# A nanobody against small ubiquitin-related modifier

The starting design is a nanobody that lays its CDR2 along a strand of small ubiquitin-related modifier (SUMO) and leans against the neighbouring helix. All structures and outcomes here come from computer modelling, with no laboratory measurement.

Target sequence: MGDEKKSNETEHINLKVLGQDNAVVQFKIKKHTPLRKLMGAYCERAGLSMQVVRFRFDGTPINETDTPTSLGMEEGDTIEVYQQQTGGYC

Starting nanobody: EVQLQASGGGLVQAGGSLRLSCAASRSISNVLLAGWYRQAPGKQRELVASIVSYDIEIYPDSVKGRFAISRDNAENTVYLQMNSLKPEDTAVYYCNTRYSGGREFWGQGTQVTVSS

Co-folded model of the target and the binder:
Amino acid sequence: MGDEKKSNETEHINLKVLGQDNAVVQFKIKKHTPLRKLMGAYCERAGLSMQVVRFRFDGTPINETDTPTSLGMEEGDTIEVYQQQTGGYC
Amino acid sequence: EVQLQASGGGLVQAGGSLRLSCAASRSISNVLLAGWYRQAPGKQRELVASIVSYDIEIYPDSVKGRFAISRDNAENTVYLQMNSLKPEDTAVYYCNTRYSGGREFWGQGTQVTVSS
């Protein structure tokens, strides 16, 4: 009758991250993990800065504090990665 | 200085399974990134699995659903479970770790050969 301290750690979800080149990378994360960690891990693997990419779920921008739970993500859902256009800086 | 010892490779028939182990000489409790890479002759080294901060696992589509990475902090070991192996999985498999603060270490590699 103890606490179920590890219930959140065992609740994982598999998500796909789809780049603009149609490359798909599978992420398995805990449902309460801030998506900033996913976005950072993607950028680290890809050699990109988070300043030049944006992440969307179902067309809606993902905030760094969102979680799979807060966005209602389900198993196998896809996150889309876009490079941010910065033409106004030139 | 951290030493990583990769083991568990070998010869296996297509469709078979192997479990690789990467034993660290020091605690891995503060490891930011741990991962497995592979390199076949004449090809560039490629990521096959990564685990970030204990709660994010990353896999390329080429191993989707077949490989699983895990870590055991009590044993200072990172594992790669490889199932449904294919001849194209034949390579030398390397593990690595990166700690907070940017220190990164690599194992020497273990050969995995998958026969048809």

Numbering runs sequentially along each chain, without an antibody scheme. The nanobody's Glu57 and Tyr59 form backbone hydrogen bonds with SUMO's Lys28 and Gln26. Ile56 rests against SUMO's Phe27, Ile29, Thr33 and Lys37, and Ile58 against its Phe27 and Ala41. Along the helix, the nanobody's Asp55 and Arg98 form salt bridges with Lys37 and Glu44 respectively, while its Leu33 touches Glu44 and its Leu47 touches Arg45.

Each round makes swaps in the baseline, the best nanobody so far.

## The CDR2 strand and its neighbours

What happens with tyrosine in place of Glu57 and phenylalanine in place of Tyr59?

Result: The pair ranks lower. Both original residues bond to SUMO's strand through their backbones, but the variant has no reliable pose to show what becomes of those bonds.

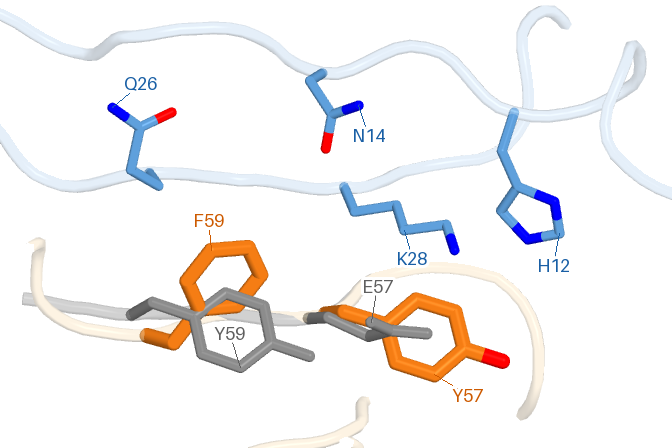
Tyr57 and Phe59 near SUMO's Gln26 and Lys28, with old side chains gray, new ones orange and target residues blue. Dashes in these pictures mark polar contacts in a single prediction; the text follows the consensus of the predictions, so the two can differ.

What about threonine in place of Val52?

Result: The modelled interaction gets stronger, and this becomes the baseline. Threonine adds a hydroxyl to a similar shape and, like valine, only grazes SUMO's Ala41. The effect may be indirect: the nanobody's Tyr54 now meets SUMO's Lys37, while Asp55 loses its salt bridge there.

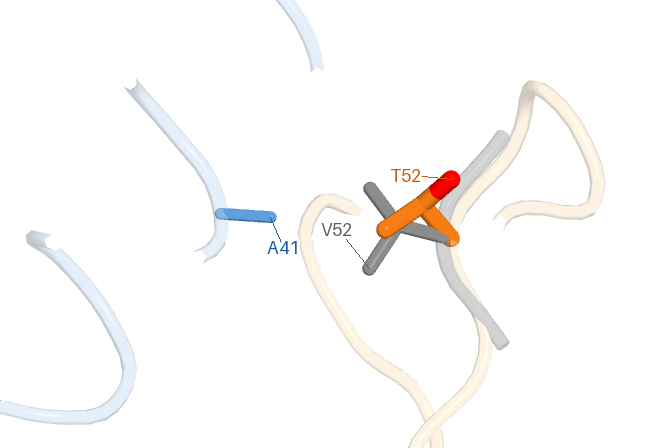
Threonine in place of Val52, beside SUMO's Ala41.

How does the design take aspartate in place of Ile56 and tryptophan in place of Glu57?

Result: It ranks far lower. No dependable pose emerges. Ile56 lay against SUMO's Phe27, Ile29 and Lys37, a largely greasy spot where a charge is probably costly, though the tryptophan may also contribute.

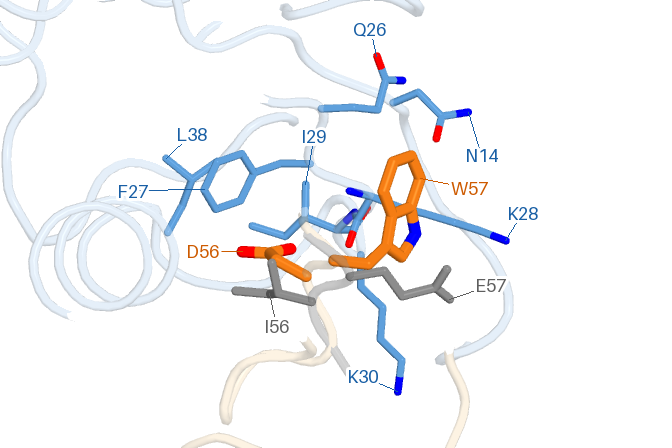
Asp56 and Trp57 overlaid on the earlier pose, near SUMO's Phe27, Lys28 and Ile29.

And proline in place of Ile56, with arginine in place of Glu57?

Result: These swaps are predicted to be strongly deleterious. The pose is uncertain, but proline could distort the paired strand, and arginine puts a positive charge where glutamate lay against SUMO's Lys28.

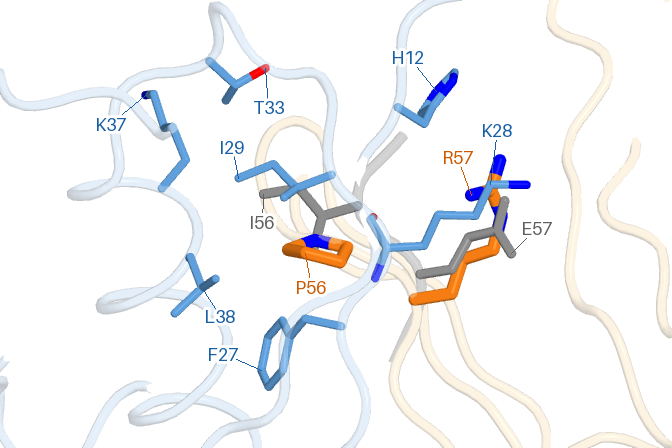
Pro56 and Arg57 overlaid on the earlier pose, near SUMO's Phe27, Lys28 and Ile29.

What comes of lysine in place of Tyr54 and isoleucine in place of Tyr59?

Result: The variant underperforms badly in silico. It finds no convincing placement. Tyr54 rested on SUMO's Lys37, which might repel another lysine, but the simultaneous change at the strand-pairing Tyr59 leaves the cause open.

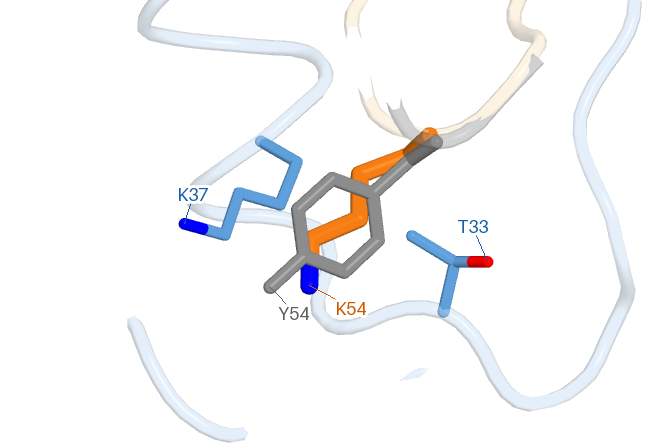
Lys54 overlaid on the earlier pose, near SUMO's Thr33 and Lys37.

How about leucine in place of Ile56 and valine in place of Ile58?

Result: The modelled interaction gets much weaker. Both isoleucines touched SUMO's Phe27. Their replacements remain hydrophobic, yet the model cannot place the nanobody with confidence, suggesting that shape matters too.

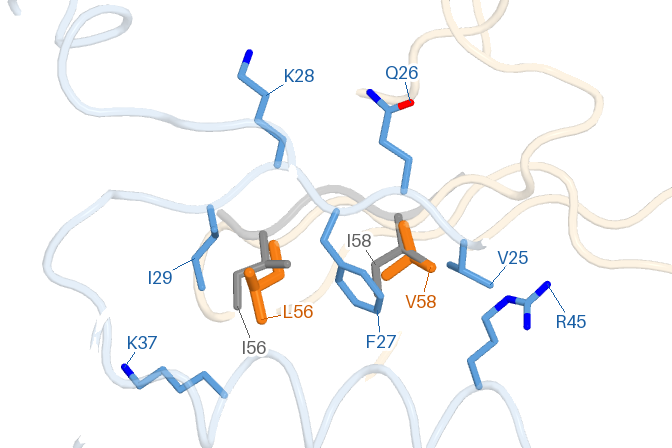
Leu56 and Val58 near SUMO's Phe27, Ile29 and Lys37.

What does leucine in place of Ile56 do alone?

Result: It is predicted to be harmful. Leucine keeps SUMO's Phe27 and Lys37 but trades Ile29 for Leu38 and Ala41. Isoleucine branches closer to the backbone, which favors strands and may fit this spot better.

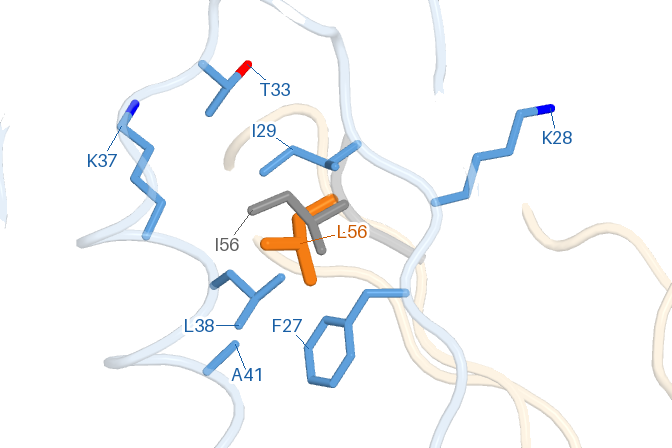
Leu56 among SUMO's Phe27, Ile29, Lys37, Leu38 and Ala41.

## The side toward the helix

What follows from asparagine in place of Thr52 and valine in place of Tyr54?

Result: The design ranks far lower. Thr52 only brushed SUMO's Ala41, while Tyr54 lay on its Lys37. Valine may be too short to replace that ring, but without a trustworthy pose neither swap can be singled out.

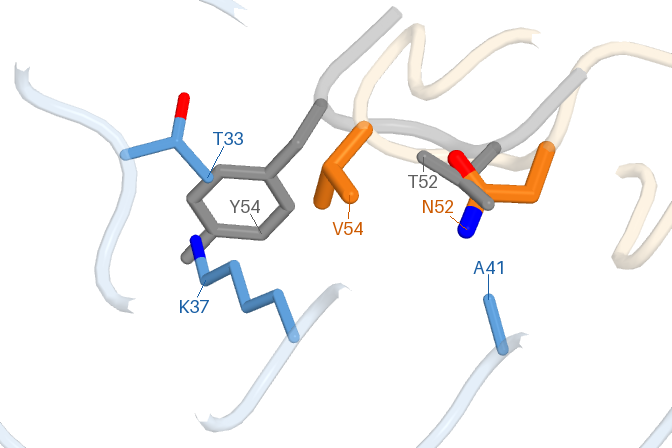
Asn52 and Val54 near SUMO's Lys37 and Ala41.

Suppose we put tyrosine in place of Leu33 and leucine in place of Tyr54?

Result: The pair is predicted to be very harmful. The original residues touched SUMO's Glu44 and Lys37, and the new arrangement is unresolved. Every variant lacking Tyr54 has fared poorly, although each carried another swap.

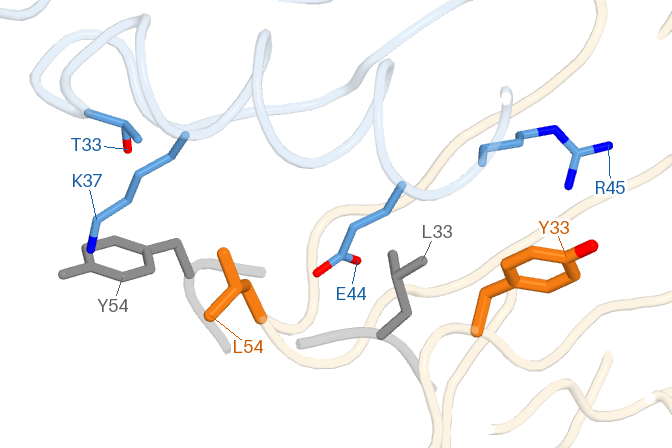
Tyr33 and Leu54 near SUMO's Lys37, Glu44 and Arg45.

What about aspartate in place of both Ser53 and Gly101?

Result: This variant outperforms the baseline in silico and replaces it. Neither position touches SUMO consistently, before or after. Elsewhere, the nanobody's Tyr37 and Ser50 gain hydrogen bonds to SUMO's Arg45, with Tyr37 also resting against it. Added negative charge may suit this basic face, but the contacts give no direct explanation.

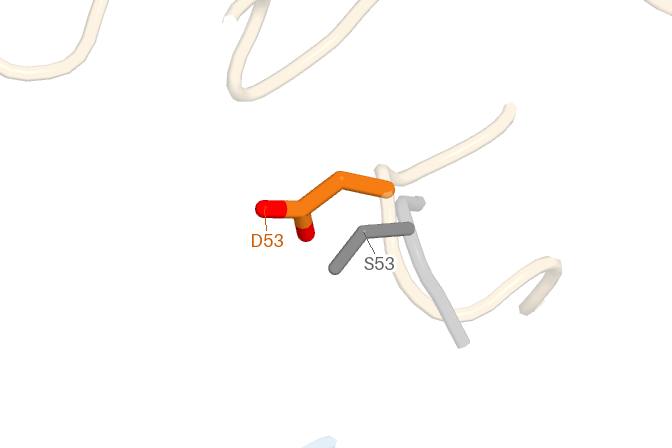
Aspartate in place of Ser53, with no target residue near enough to draw.

## The contacts around SUMO's Phe27

How does leucine in place of Ile56 fare on this baseline?

Result: The modelled interaction gets weaker. Leucine now keeps SUMO's Phe27, Ile29 and Lys37 and adds Leu38, so losing Ile29 cannot be the general explanation. The nanobody's Leu33 and Tyr37 lose hold of SUMO's Arg45, hinting that the different branching disturbs the wider fit.

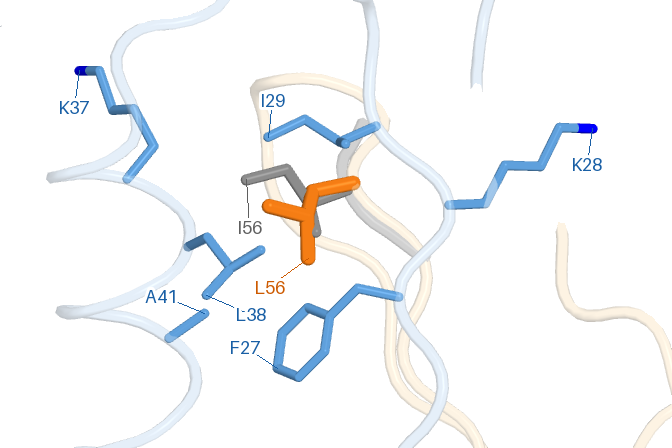
Leu56 beside SUMO's Phe27, Ile29, Lys37 and Leu38.

And leucine in place of Ile56 together with tryptophan in place of Tyr59?

Result: The combination ranks far lower. Tryptophan keeps the backbone bond to SUMO's Gln26 and lies against Gln26 and Lys28, while leucine exchanges Lys37 for Leu38. The nanobody's Tyr54 shifts its hydrogen bond to the backbone of SUMO's Lys37, and Ile58 reaches Ala41. New contacts evidently need not improve a prediction.

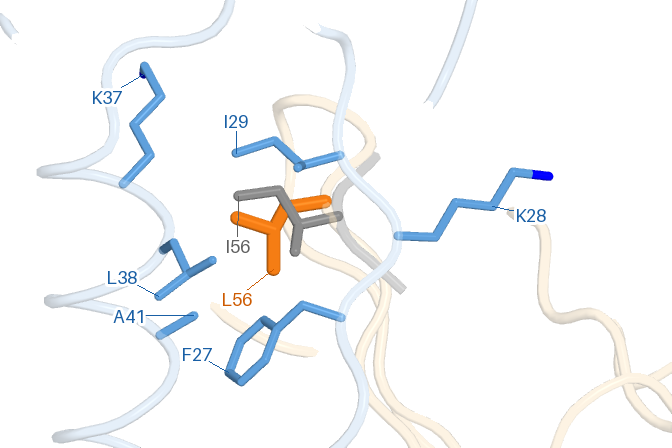
Leu56 near SUMO's Phe27, Ile29 and Leu38.

What happens with valine in place of both Leu33 and Ile58?

Result: The swaps are predicted to be neutral, so the baseline stays. Val58 still meets SUMO's Phe27. Val33 only skims Glu44, where leucine touched Glu44 and Arg45, and the nanobody's Tyr37 and Ser50 lose their hydrogen bonds to Arg45. Those contacts seem dispensable here.

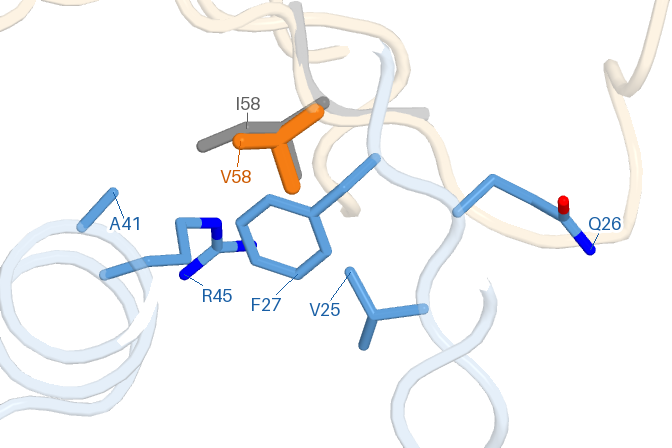
Val58 beside SUMO's Val25 and Phe27.

What about valine in place of Ile58 alone?

Result: It is predicted to be harmless, though no improvement. Contact with SUMO's Phe27 persists, and a smaller hydrophobe apparently suffices. The nanobody's Leu33 and Tyr37 lose Arg45, as with leucine at 56, so that loss alone does not explain the leucine's cost.

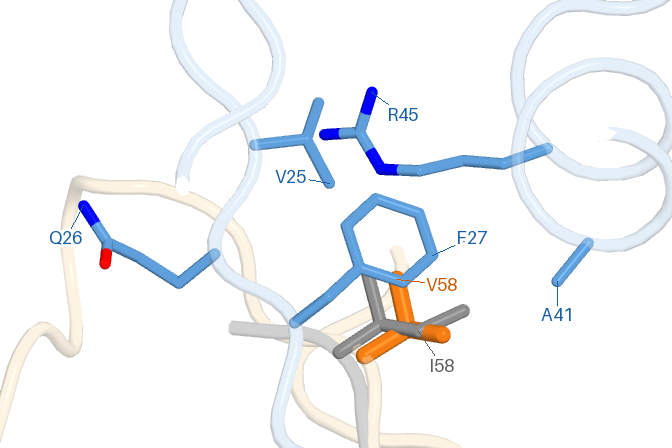
Valine in place of Ile58, near SUMO's Phe27 and Ala41.

How do isoleucine in place of Thr52 and phenylalanine in place of Ile58 fare?

Result: They underperform in silico. Ile52 still just grazes SUMO's Ala41, while Phe58 reaches beyond Phe27 to Val25 and Arg45. The nanobody shifts, perhaps to accommodate the bulk. Its Asp53 and Asp55 gain contacts with SUMO's Lys37, Lys30 and Thr33, but Leu33 leaves the helix and Tyr37 loses its bond to Arg45.

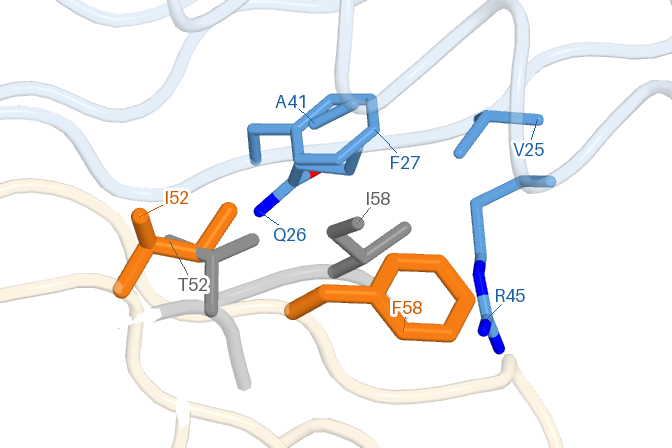
Phe58 and Ile52 near SUMO's Val25, Phe27, Ala41 and Arg45.

What of leucine in place of Ile58 and asparagine in place of Arg98?

Result: The ranking is about unchanged, and the baseline stays. Leucine adds SUMO's Val25, Ala41 and Arg45 to the Phe27 contact, while asparagine gives up the salt bridge to Glu44. A gain may offset a loss, or both may matter little.

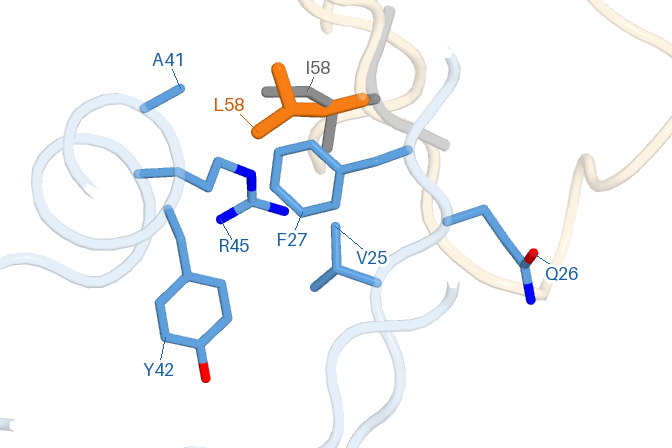
Leu58 among SUMO's Val25, Phe27, Ala41 and Arg45.

## Facing SUMO's Glu44 and Arg45

What happens with arginine in place of Leu33 and aspartate in place of Ser50?

Result: The pair is predicted to be beneficial and becomes the baseline. Arg33 forms a salt bridge with SUMO's Glu44, where leucine offered only nonpolar contact. Asp50 turns serine's hydrogen bond to Arg45 into a salt bridge. Matching these adjacent charges plausibly outweighs Arg33's closeness to Arg45 and the loss of packing by the nanobody's Tyr37, though neither swap is tested alone.

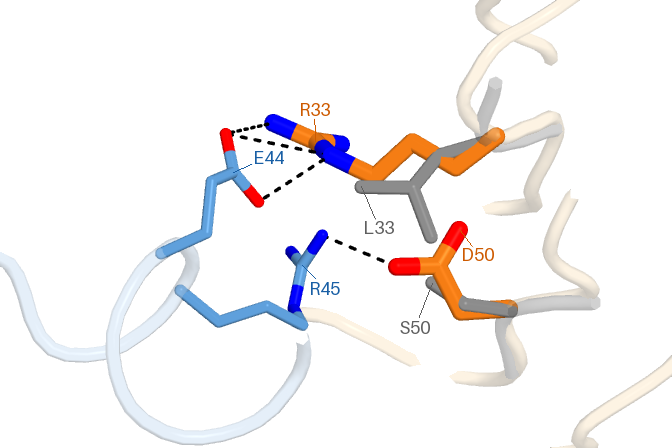
Arg33 and Asp50 beside SUMO's Glu44 and Arg45, with the old nanobody overlaid on the new pose.

And valine in place of both Arg33 and Thr52?

Result: The modelled interaction gets weaker. Neither valine keeps steady contact with SUMO. The Glu44 bridge from position 33 disappears, as do the Asp50 bridge and Tyr37 hydrogen bond to SUMO's Arg45. The nanobody's Asp53 and Asp55 pair with Lys37, which Tyr54 no longer hydrogen-bonds, but this apparently fails to compensate.

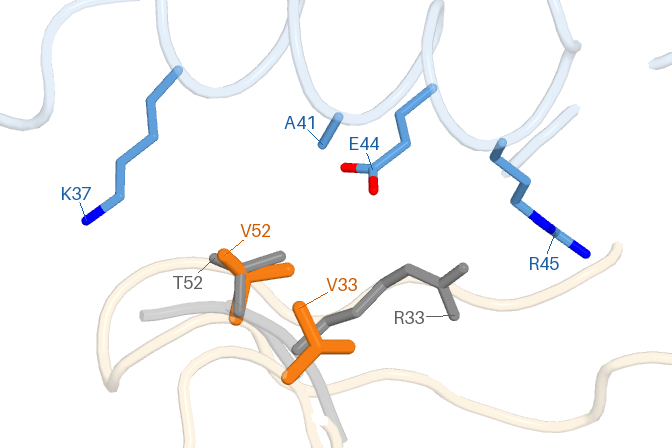
Val33 and Val52 near SUMO's Ala41, Glu44 and Arg45.

## What SUMO asks of a binder

The best design carries Arg33, Asp50, Thr52, Asp53 and Asp101. It ranks far higher than the start, with a moderately confident predicted interface.

Final nanobody: EVQLQASGGGLVQAGGSLRLSCAASRSISNVLRAGWYRQAPGKQRELVADITDYDIEIYPDSVKGRFAISRDNAENTVYLQMNSLKPEDTAVYYCNTRYSDGREFWGQGTQVTVSS

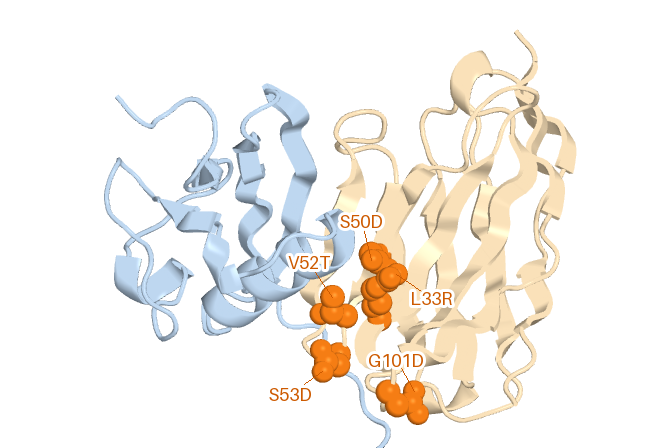
The final complex, with SUMO pale blue, the nanobody pale orange and side chains that differ from the start as orange spheres.

The predictions favor a CDR2 whose Glu57 and Tyr59 pair with SUMO's strand at Lys28 and Gln26. Beside them, position 56 prefers isoleucine against SUMO's Phe27 and Ile29, while 58 accepts isoleucine, valine or, in one pairing, leucine.

Along the helix, they favor Tyr54 on SUMO's Lys37, threonine over valine at 52, and complementary charges: Arg33 and Arg98 toward Glu44, and Asp50 toward Arg45. The aspartates at 53 and 101 help as a pair without steady contact.

The clearest swap to avoid is leucine at 56. Charge or proline there, phenylalanine at 58, and replacements for Tyr54, Glu57 or Tyr59 also look unfavorable, though these appear only in combination with other swaps.